Side-chain replacements in a minibinder for a Spirosoma DinB family protein

The target is a DinB family protein from Spirosoma.

Target sequence: MNNQELSNELNLQFTELLRMLSSLSEEELNQVPFEGSWTAAQVGDHLSKGYNILPILSGNTEPANRPIDEKLDGIRAVFLDFSTKLESPEEIVPDGGPFEKAELIGRLTTQTQLLTSFAQHNDLTLVCLDSELPQIGTLTRYEWLSFMGIHTQRHIHQLQKIIQHLNNALLATR

Starting binder sequence: MISEEEYERQLREARARLKAAYRKNGAKRYMELANVPLSPEAKREYDEIMAKFAFLAQQEGLLRQQQ

The predicted pose of the binder on its target:
């Protein structure tokens, strides 16, 4: 439960995300890998929107009267069950894009550094009162930040499949 | 590093700006605002608000470490 340990765990996920996205050309980032799938850039943009939690972290807070990590097992059970589709039952490709690679990577880099810096330098034991996860309720700062890592991990799994399909398409063109 | 009093004032202002941005752009919550199409002016204001929260989060860390 050390601040530095959480920051290191988050950075592991964020570094892998950025490595995967950076490994793709701008064209590959914006290529639909198979029917009904998001592009890799759309996954990145989705994560970017989710990383904007600083107003929640810096909102109204109170001391926790429970273990500060109590809700994480439930969050992991929901978000790391890769047999479940959480975003949309149809897997509809959003209208967003195409995305510029440098802008997307830069935005994600800034956002993830802000989250790891917050984890390193702030009191993570406080409950954030201004927002809830549906069916889970309010979270501590520790749980919100850990959730960013868990959500990222889920989408890293998705990106692995996207990249696999992009690579198979390349081989098919011989 | 800003003073405790200035930090509190700036935090109240940033929260008020964010709430007004929800209202102007038809969002009920912060996460909804991220998904609403924004004019260039609204996007710039949103980015400024987020930058302010980033600055204030840094100041909170500094202030609490000195306490």
């Amino acid at each position: 439960m050390n601040n530095q340990e959480l920051s290191n765990e988050l950075n592991l996920q964020f570094t892998e995300l950025l490595r995967m996205l950076s490994s793709l050309s701008e064209e590959e980032l914006n290529q639909v890998p198979f029917e009904g799938s998001w592009t890799a850039a759309q996954v990145g943009d989705h994560l970017s929107k989710g990383y904007n939690i600083l107003p929640i972290l810096s909102g109204n807070t109170e001391p926790a009267n429970r273990p500060i990590d109590e809700k994480l097992d439930g969050i992991r059970a929901v978000f790391l069950d890769f047999s479940t589709k959480l975003e949309s039952p149809e897997e509809i490709v959003p209208d967003g894009g195409p995305f510029e690679k440098a802008e997307l990577i830069g935005r994600l880099t800034t956002q993830t550094q802000l989250l790891t810096s917050f984890a390193q330098h702030n009191d993570l034991t406080l409950v954030c009162l201004d927002s809830e996860l549906p069916q889970i309720g309010t979270l501590t700062r520790y749980e919100w930040l850990s959730f960013m890592g868990i959500h990222t991990q889920r989408h890293i799994h998705q990106l692995q499949k996207i990249i696999q399909h992009l690579n198979n398409a390349l081989l098919a063109t011989r | 590093m800003i003073s405790e009093e200035e930090y509190e004032r700036q935090l109240r202002e940033a929260r008020a700006r964010l709430k007004a941005a929800y209202r102007k752009n038809g969002a009920k919550r912060y996460m909804e605002l991220a998904n609403v199409p924004l004019s260039p002016e609204a996007k710039r204001e949103y980015d400024e608000i987020m930058a302010k929260f980033a600055f204030l989060a840094q100041q909170e860390g500094l202030l609490r470490q000195q306490q």

Every structure here is a computed model of target and binder, and every outcome is a prediction rather than a measurement.

Round 1. Compare the binder carrying glutamine 58 to glutamate with the starting sequence: which binds more tightly? Prediction: the variant. Neither side chain at this helix 3 position holds a steady contact with the target. Elsewhere, binder Arg64 now rests against target Asp123, so any benefit may be indirect. The variant becomes the parent sequence, the best so far and the basis for the next round.

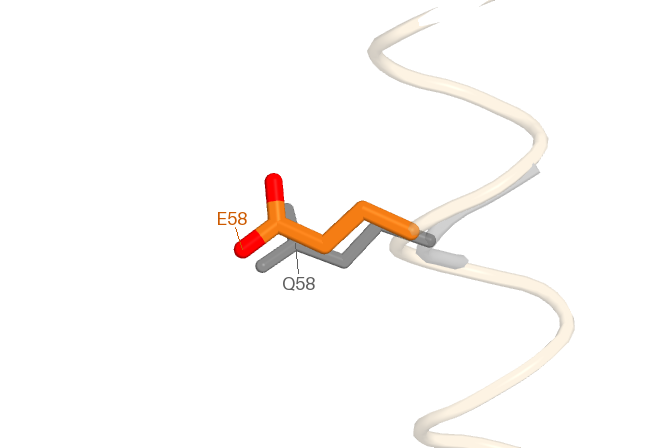
Glutamine 58 to glutamate, with no target residue near enough to draw; close-ups show old side chains gray, new ones orange and target residues blue. Throughout, dashed lines are the polar contacts of just the one model drawn; the description keeps to bonds found in a majority of the models.

Round 2. Does glutamate 60 to histidine make a poorer binder than the parent sequence? Prediction: yes, a far poorer one. Binder Glu60, in helix 3, forms a salt bridge with target Arg141. With histidine, the binder cannot be placed reliably, plausibly because the negative charge that paired with the arginine is gone. Glu60 stays.

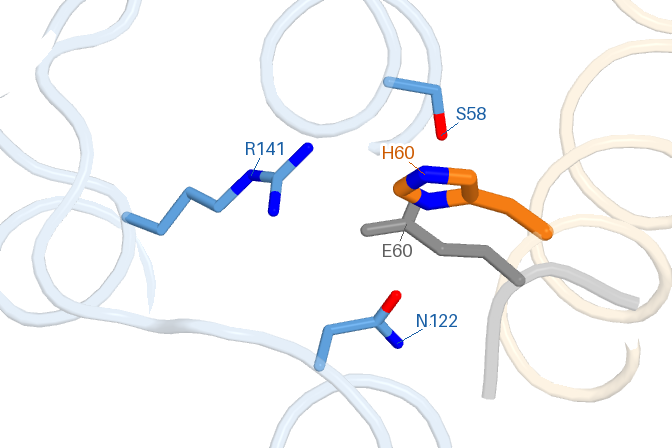
Glutamate 60 to histidine, with target Ser58, Asn122 and Arg141.

Round 3. Do tyrosine 30 to phenylalanine and glycine 61 to alanine together damage binding? Prediction: they do; binding suffers. In helix 2, binder Tyr30 grazes target Ile53 and Ile56, while phenylalanine finds no steady partner. In helix 3, Gly61 only brushes target His121 and Asn122, while alanine sits against His121. The backbone of binder Ala57 gains a hydrogen bond to target Asn122, but binder Met31 and Met50 lose touch with target Glu91 and Asn52, respectively. Neither replacement can be blamed alone, and both are dropped.

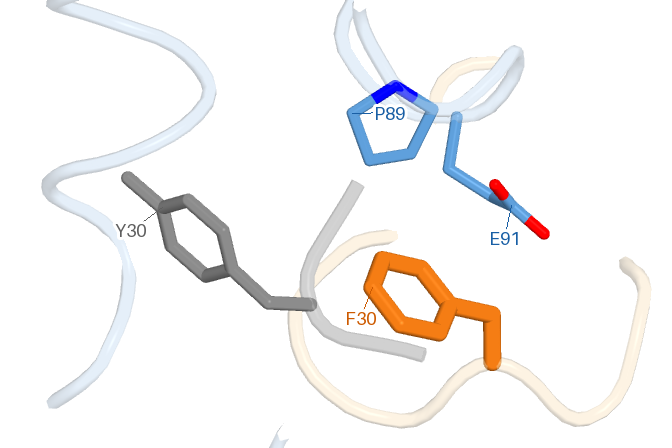
Tyrosine 30 to phenylalanine near target Pro89 and Glu91, with the old binder laid onto the new pose.

Round 4. Is it true that phenylalanine 55 to tyrosine would impair recognition of the target? Prediction: not true; recognition would improve. Neither ring at this helix 3 position engages the target steadily, so the hydroxyl has no evident direct role. Elsewhere, binder Arg29 gains a salt bridge with target Glu90 and binder Asn35 a hydrogen bond to the backbone of target Val93, while binder Met31 leaves target Glu91. Tyr55 joins the parent sequence.

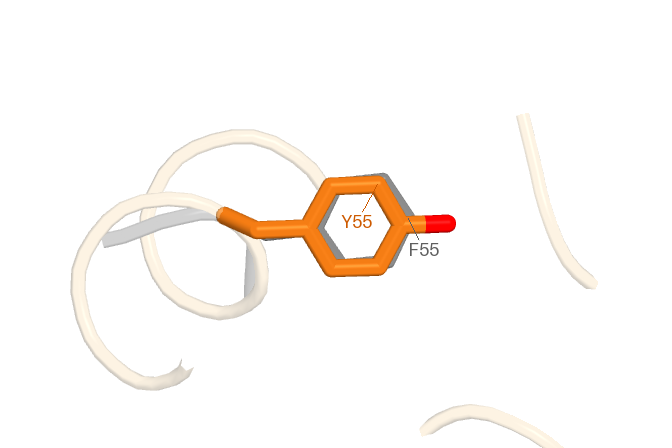
Phenylalanine 55 to tyrosine, with no target residue within drawing range.

Round 5. Will the target be bound less tightly after glutamate 4 to arginine and alanine 21 to histidine? Prediction: no, more tightly. Both helix 1 positions lack steady target contacts before and after, and binder Met50 loses its contact with target Asn52. The contacts do not explain the gain, and neither replacement is tested alone. Both are carried forward.

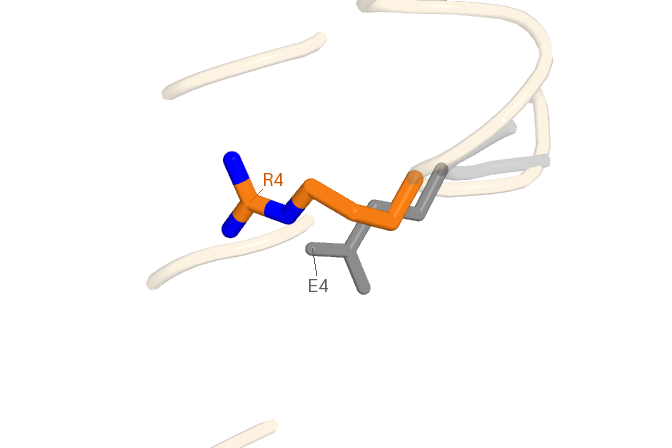
Glutamate 4 to arginine, with no target residue close enough to show.

Round 6. Which binds more tightly, the variant with asparagine 35 to isoleucine or the parent sequence? Prediction: the parent, by a wide margin. Binder Asn35, in helix 2, hydrogen bonds to the backbone of target Glu91 and Val93 and lies against Val93. The variant has no dependable modelled position. An amide can both donate and accept hydrogen bonds, which probably suits this stretch of backbone; isoleucine's side chain can do neither. Asn35 stays.

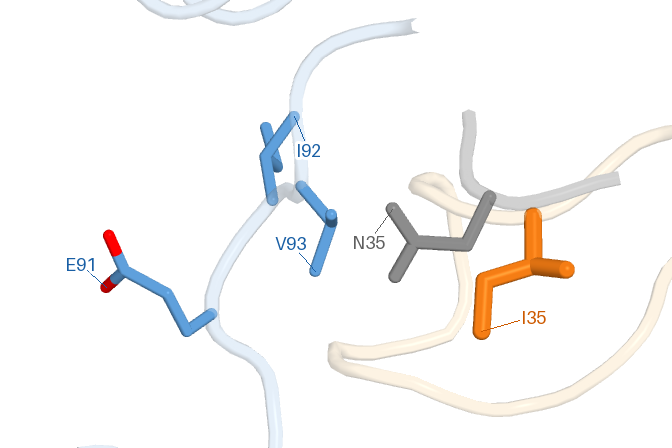
Asparagine 35 to isoleucine, laid onto the parent's pose beside target Glu91, Ile92 and Val93.

Round 7. Does methionine 50 to phenylalanine give a poorer binder? Prediction: no, a roughly equivalent one. Binder Met50, in helix 3, touches target Pro55, and the ring reaches Asn52, Leu54 and Leu114 as well. However, binder Asn35 no longer lies against target Val93, nor binder Phe53 against target Leu54. The site seems to accept either hydrophobic side chain, with gains and losses perhaps cancelling. The parent keeps Met50.

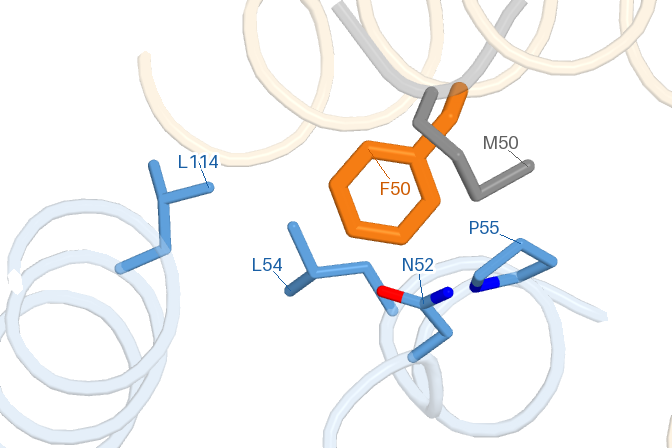
Methionine 50 to phenylalanine, with target Asn52, Leu54, Pro55 and Leu114.

Round 8. Does glutamate 60 to phenylalanine damage binding? Prediction: it does; binding suffers badly. The parent's salt bridge to target Arg141 gives way to an uncertain complex. Aromatic rings can stack against arginine, but that apparently cannot stand in for a charge pair here. The replacement is discarded.

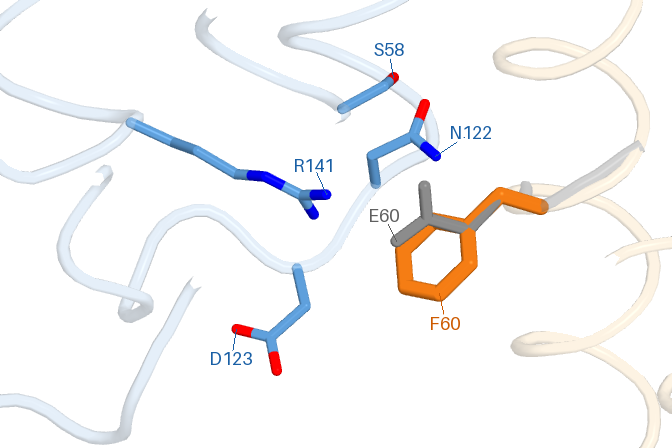
Glutamate 60 to phenylalanine, laid onto the parent's pose near target Ser58, Asn122, Asp123 and Arg141.

Round 9. Glutamate 60 to asparagine would impair recognition: true? Prediction: true, and severely. Asparagine is polar, but it is shorter than glutamate and has no charge to offer target Arg141. Again no trustworthy arrangement emerges, suggesting that polarity alone is not enough. The parent is unchanged.

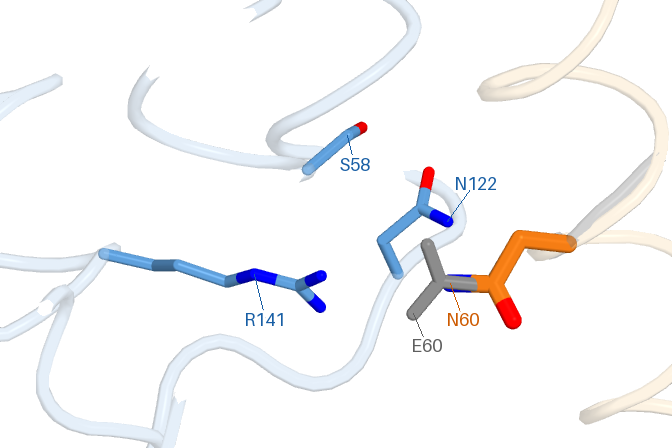
Glutamate 60 to asparagine, laid onto the parent's pose near target Ser58, Asn122 and Arg141.

Round 10. Will the target be held less tightly after arginine 15 to threonine? Prediction: yes, much less tightly. From helix 1, binder Arg15 hydrogen bonds to the backbone of target Ser58 and Gly59 and lies along Gly59. With threonine, the binder docks differently, and the new side chain meets target Leu54 and Pro55. Arginine's reach and hydrogen bond donors probably help fix the binder's orientation. Arg15 stays.

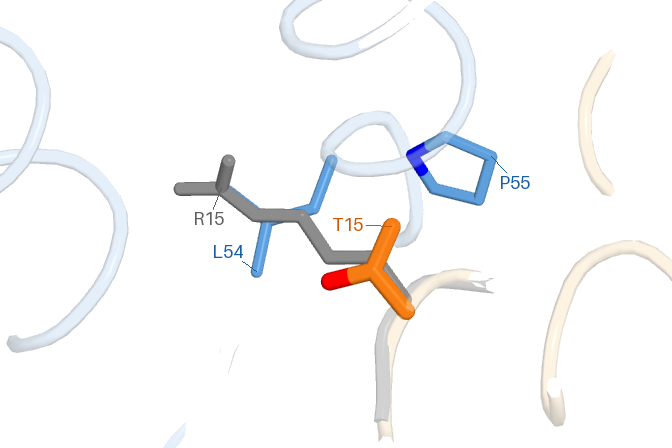
Arginine 15 to threonine by target Leu54 and Pro55, with the old binder laid onto the new pose.

Round 11. Compare the variant carrying methionine 31 to leucine and alanine 34 to leucine with the parent sequence: which binds more tightly? Prediction: the parent, by far. Binder Met31 and Ala34, both in helix 2, sit against target Ile92, and the Ala34 backbone hydrogen bonds to target Lys49. Leu31 merely grazes Ile92, and Leu34 touches Lys49 without that bond. Binder Asn35 loses its bond to the target Glu91 backbone. Binder Tyr30 leaves target Lys49 and shifts its bond with target Asn52 to the backbone, while binder Arg15 gains one to target Asn60. The branched leucines may unsettle the fit of helix 2, though their effects cannot be separated. Neither is kept.

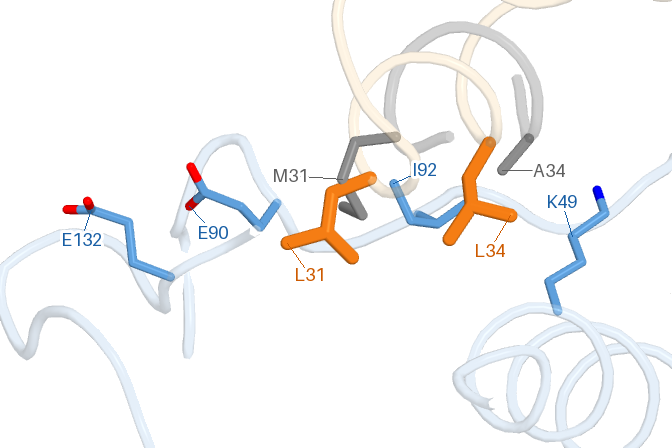
Methionine 31 to leucine and alanine 34 to leucine, with target Lys49, Glu90, Ile92 and Glu132.

Round 12. Does tyrosine 30 to isoleucine make a poorer binder? Prediction: yes, a poorer one. In this parent, binder Tyr30 lies against target Lys49 and Asn52, hydrogen bonding to the backbone of the first and to the second. Isoleucine instead touches target Pro55 and Ile56. Binder Ala34 trades its target Ile92 contact and its bond to Lys49 for simple contact with Lys49, and binder Asn35 shifts from target Val93 to Ile92. Both variants tried at position 30 lack the hydroxyl, which suggests it matters, although round 3 also changes position 61. Tyr30 stays.

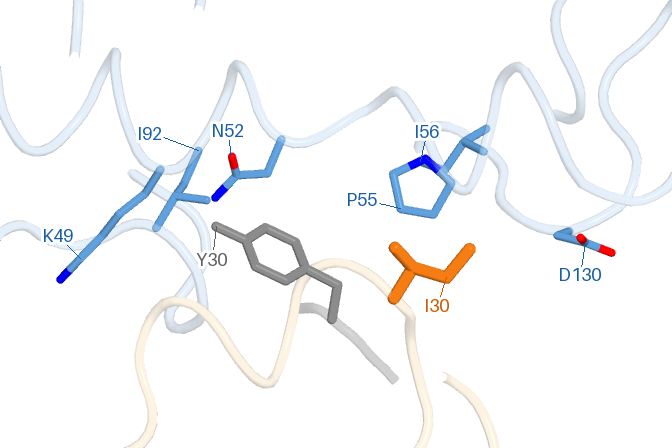
Tyrosine 30 to isoleucine, with target residues including Lys49, Asn52, Pro55 and Ile56.

Round 13. Does tyrosine 46 to phenylalanine damage binding? Prediction: it doesn't; binding improves. Either ring at this helix 3 position rests on target Asn52. The difference appears at binder Tyr30, which gives up its earlier bonds and its contact with target Lys49, bonds to the target Asn52 backbone, and settles on target Pro55 and Ile56. Removing a hydroxyl that makes no bond to the target in this parent may let helix 2 seat better. Phe46 enters the parent sequence.

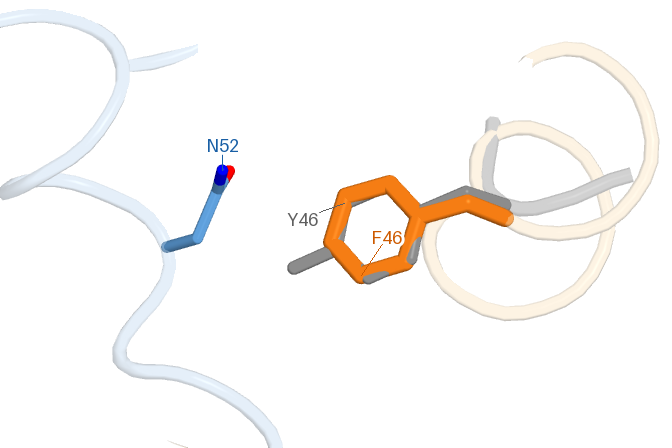
Tyrosine 46 to phenylalanine, with target Asn52.

Round 14. Is it true that methionine 31 to arginine would impair recognition? Prediction: not true; recognition stays about steady. Binder Met31 now lies against target Ile56, Ser131 and Trp144. Arginine keeps the Ile56 and Trp144 contacts, loses Ser131, and hydrogen bonds to the backbone of target Glu132. Its long, flexible stem probably does much of methionine's job. The parent retains Met31.

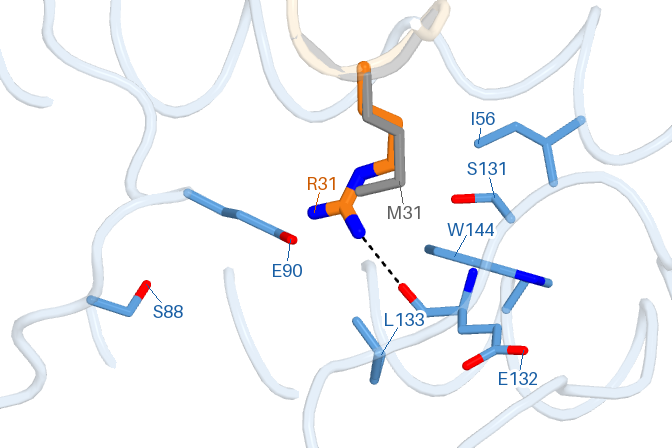
Methionine 31 to arginine, with target residues including Ile56, Ser131, Glu132 and Trp144.

Round 15. Will the target be bound less tightly after glycine 61 to lysine? Prediction: yes, far less tightly. The backbone of binder Gly61 hydrogen bonds to target Asn122, and the lysine variant cannot be positioned with confidence. This close approach may leave little room for a side chain, which would also fit the paired alanine replacement in round 3. Gly61 stays.

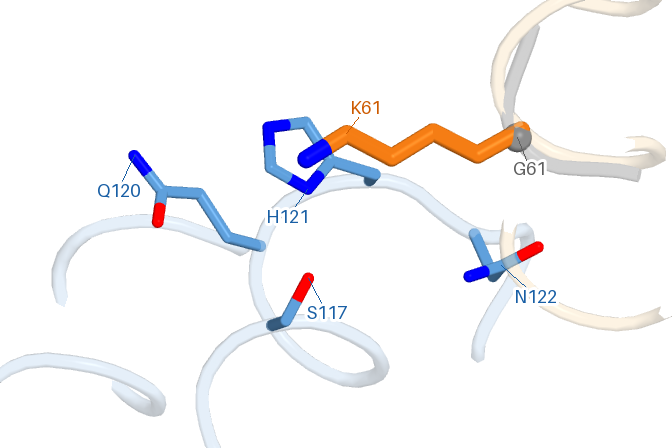
Glycine 61 to lysine, laid onto the parent's pose near target Ser117, Gln120, His121 and Asn122.

Round 16. Which binds more tightly, the variant with glutamate 60 to tryptophan or the parent sequence? Prediction: the parent, by a large margin. Tryptophan cannot form the salt bridge to target Arg141, and the complex is again uncertain. Small or large, polar or aromatic, every replacement tried here removes the negative charge, the likeliest shared cause. Glu60 stays.

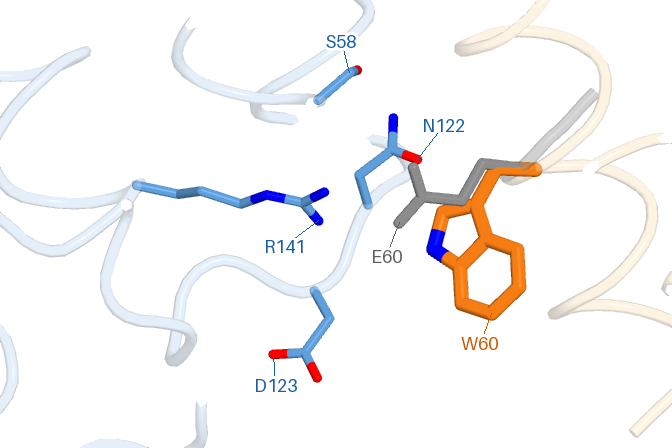
Glutamate 60 to tryptophan, laid onto the parent's pose near target Ser58, Asn122, Asp123 and Arg141.

The best design overall is the parent from round 13, carrying Arg4, His21, Phe46, Tyr55 and Glu58. It is predicted to bind far better than the start, with a confidently modelled interface.

Final binder sequence: MISREEYERQLREARARLKAHYRKNGAKRYMELANVPLSPEAKREFDEIMAKFAYLAEQEGLLRQQQ

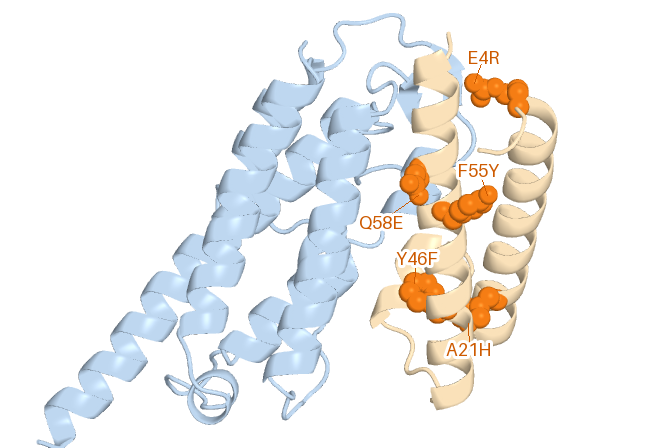
The final complex, with the target pale blue, the binder pale orange and side chains that differ from the start as orange spheres.

For this target, the predictions favor a binder with polar anchors: Glu60 paired with target Arg141, Arg15 reaching the backbone of target Ser58 and Gly59, and Asn35 bonding to the backbone of target Glu91 and Val93. They also favor Tyr30 and Phe46 beside target Asn52, and glycine at binder position 61 by target Asn122.

Hydrophobic contacts fill out the modelled interface. Binder Leu18, Met50 and Phe53 gather around target Pro55, while binder Ala34, Ala54 and Ala57 meet target Ile92, Leu114 and Phe118; of these binder positions, only 50 is tested alone. It accepts methionine or phenylalanine, and position 31 accepts methionine or arginine.

The predictions argue against removing the charge at binder position 60, shortening Arg15, making position 35 hydrophobic, swapping out Tyr30, adding bulk at 61, or placing leucines at both 31 and 34. They also reward some replacements that make no steady target contact, for reasons the contacts leave unclear.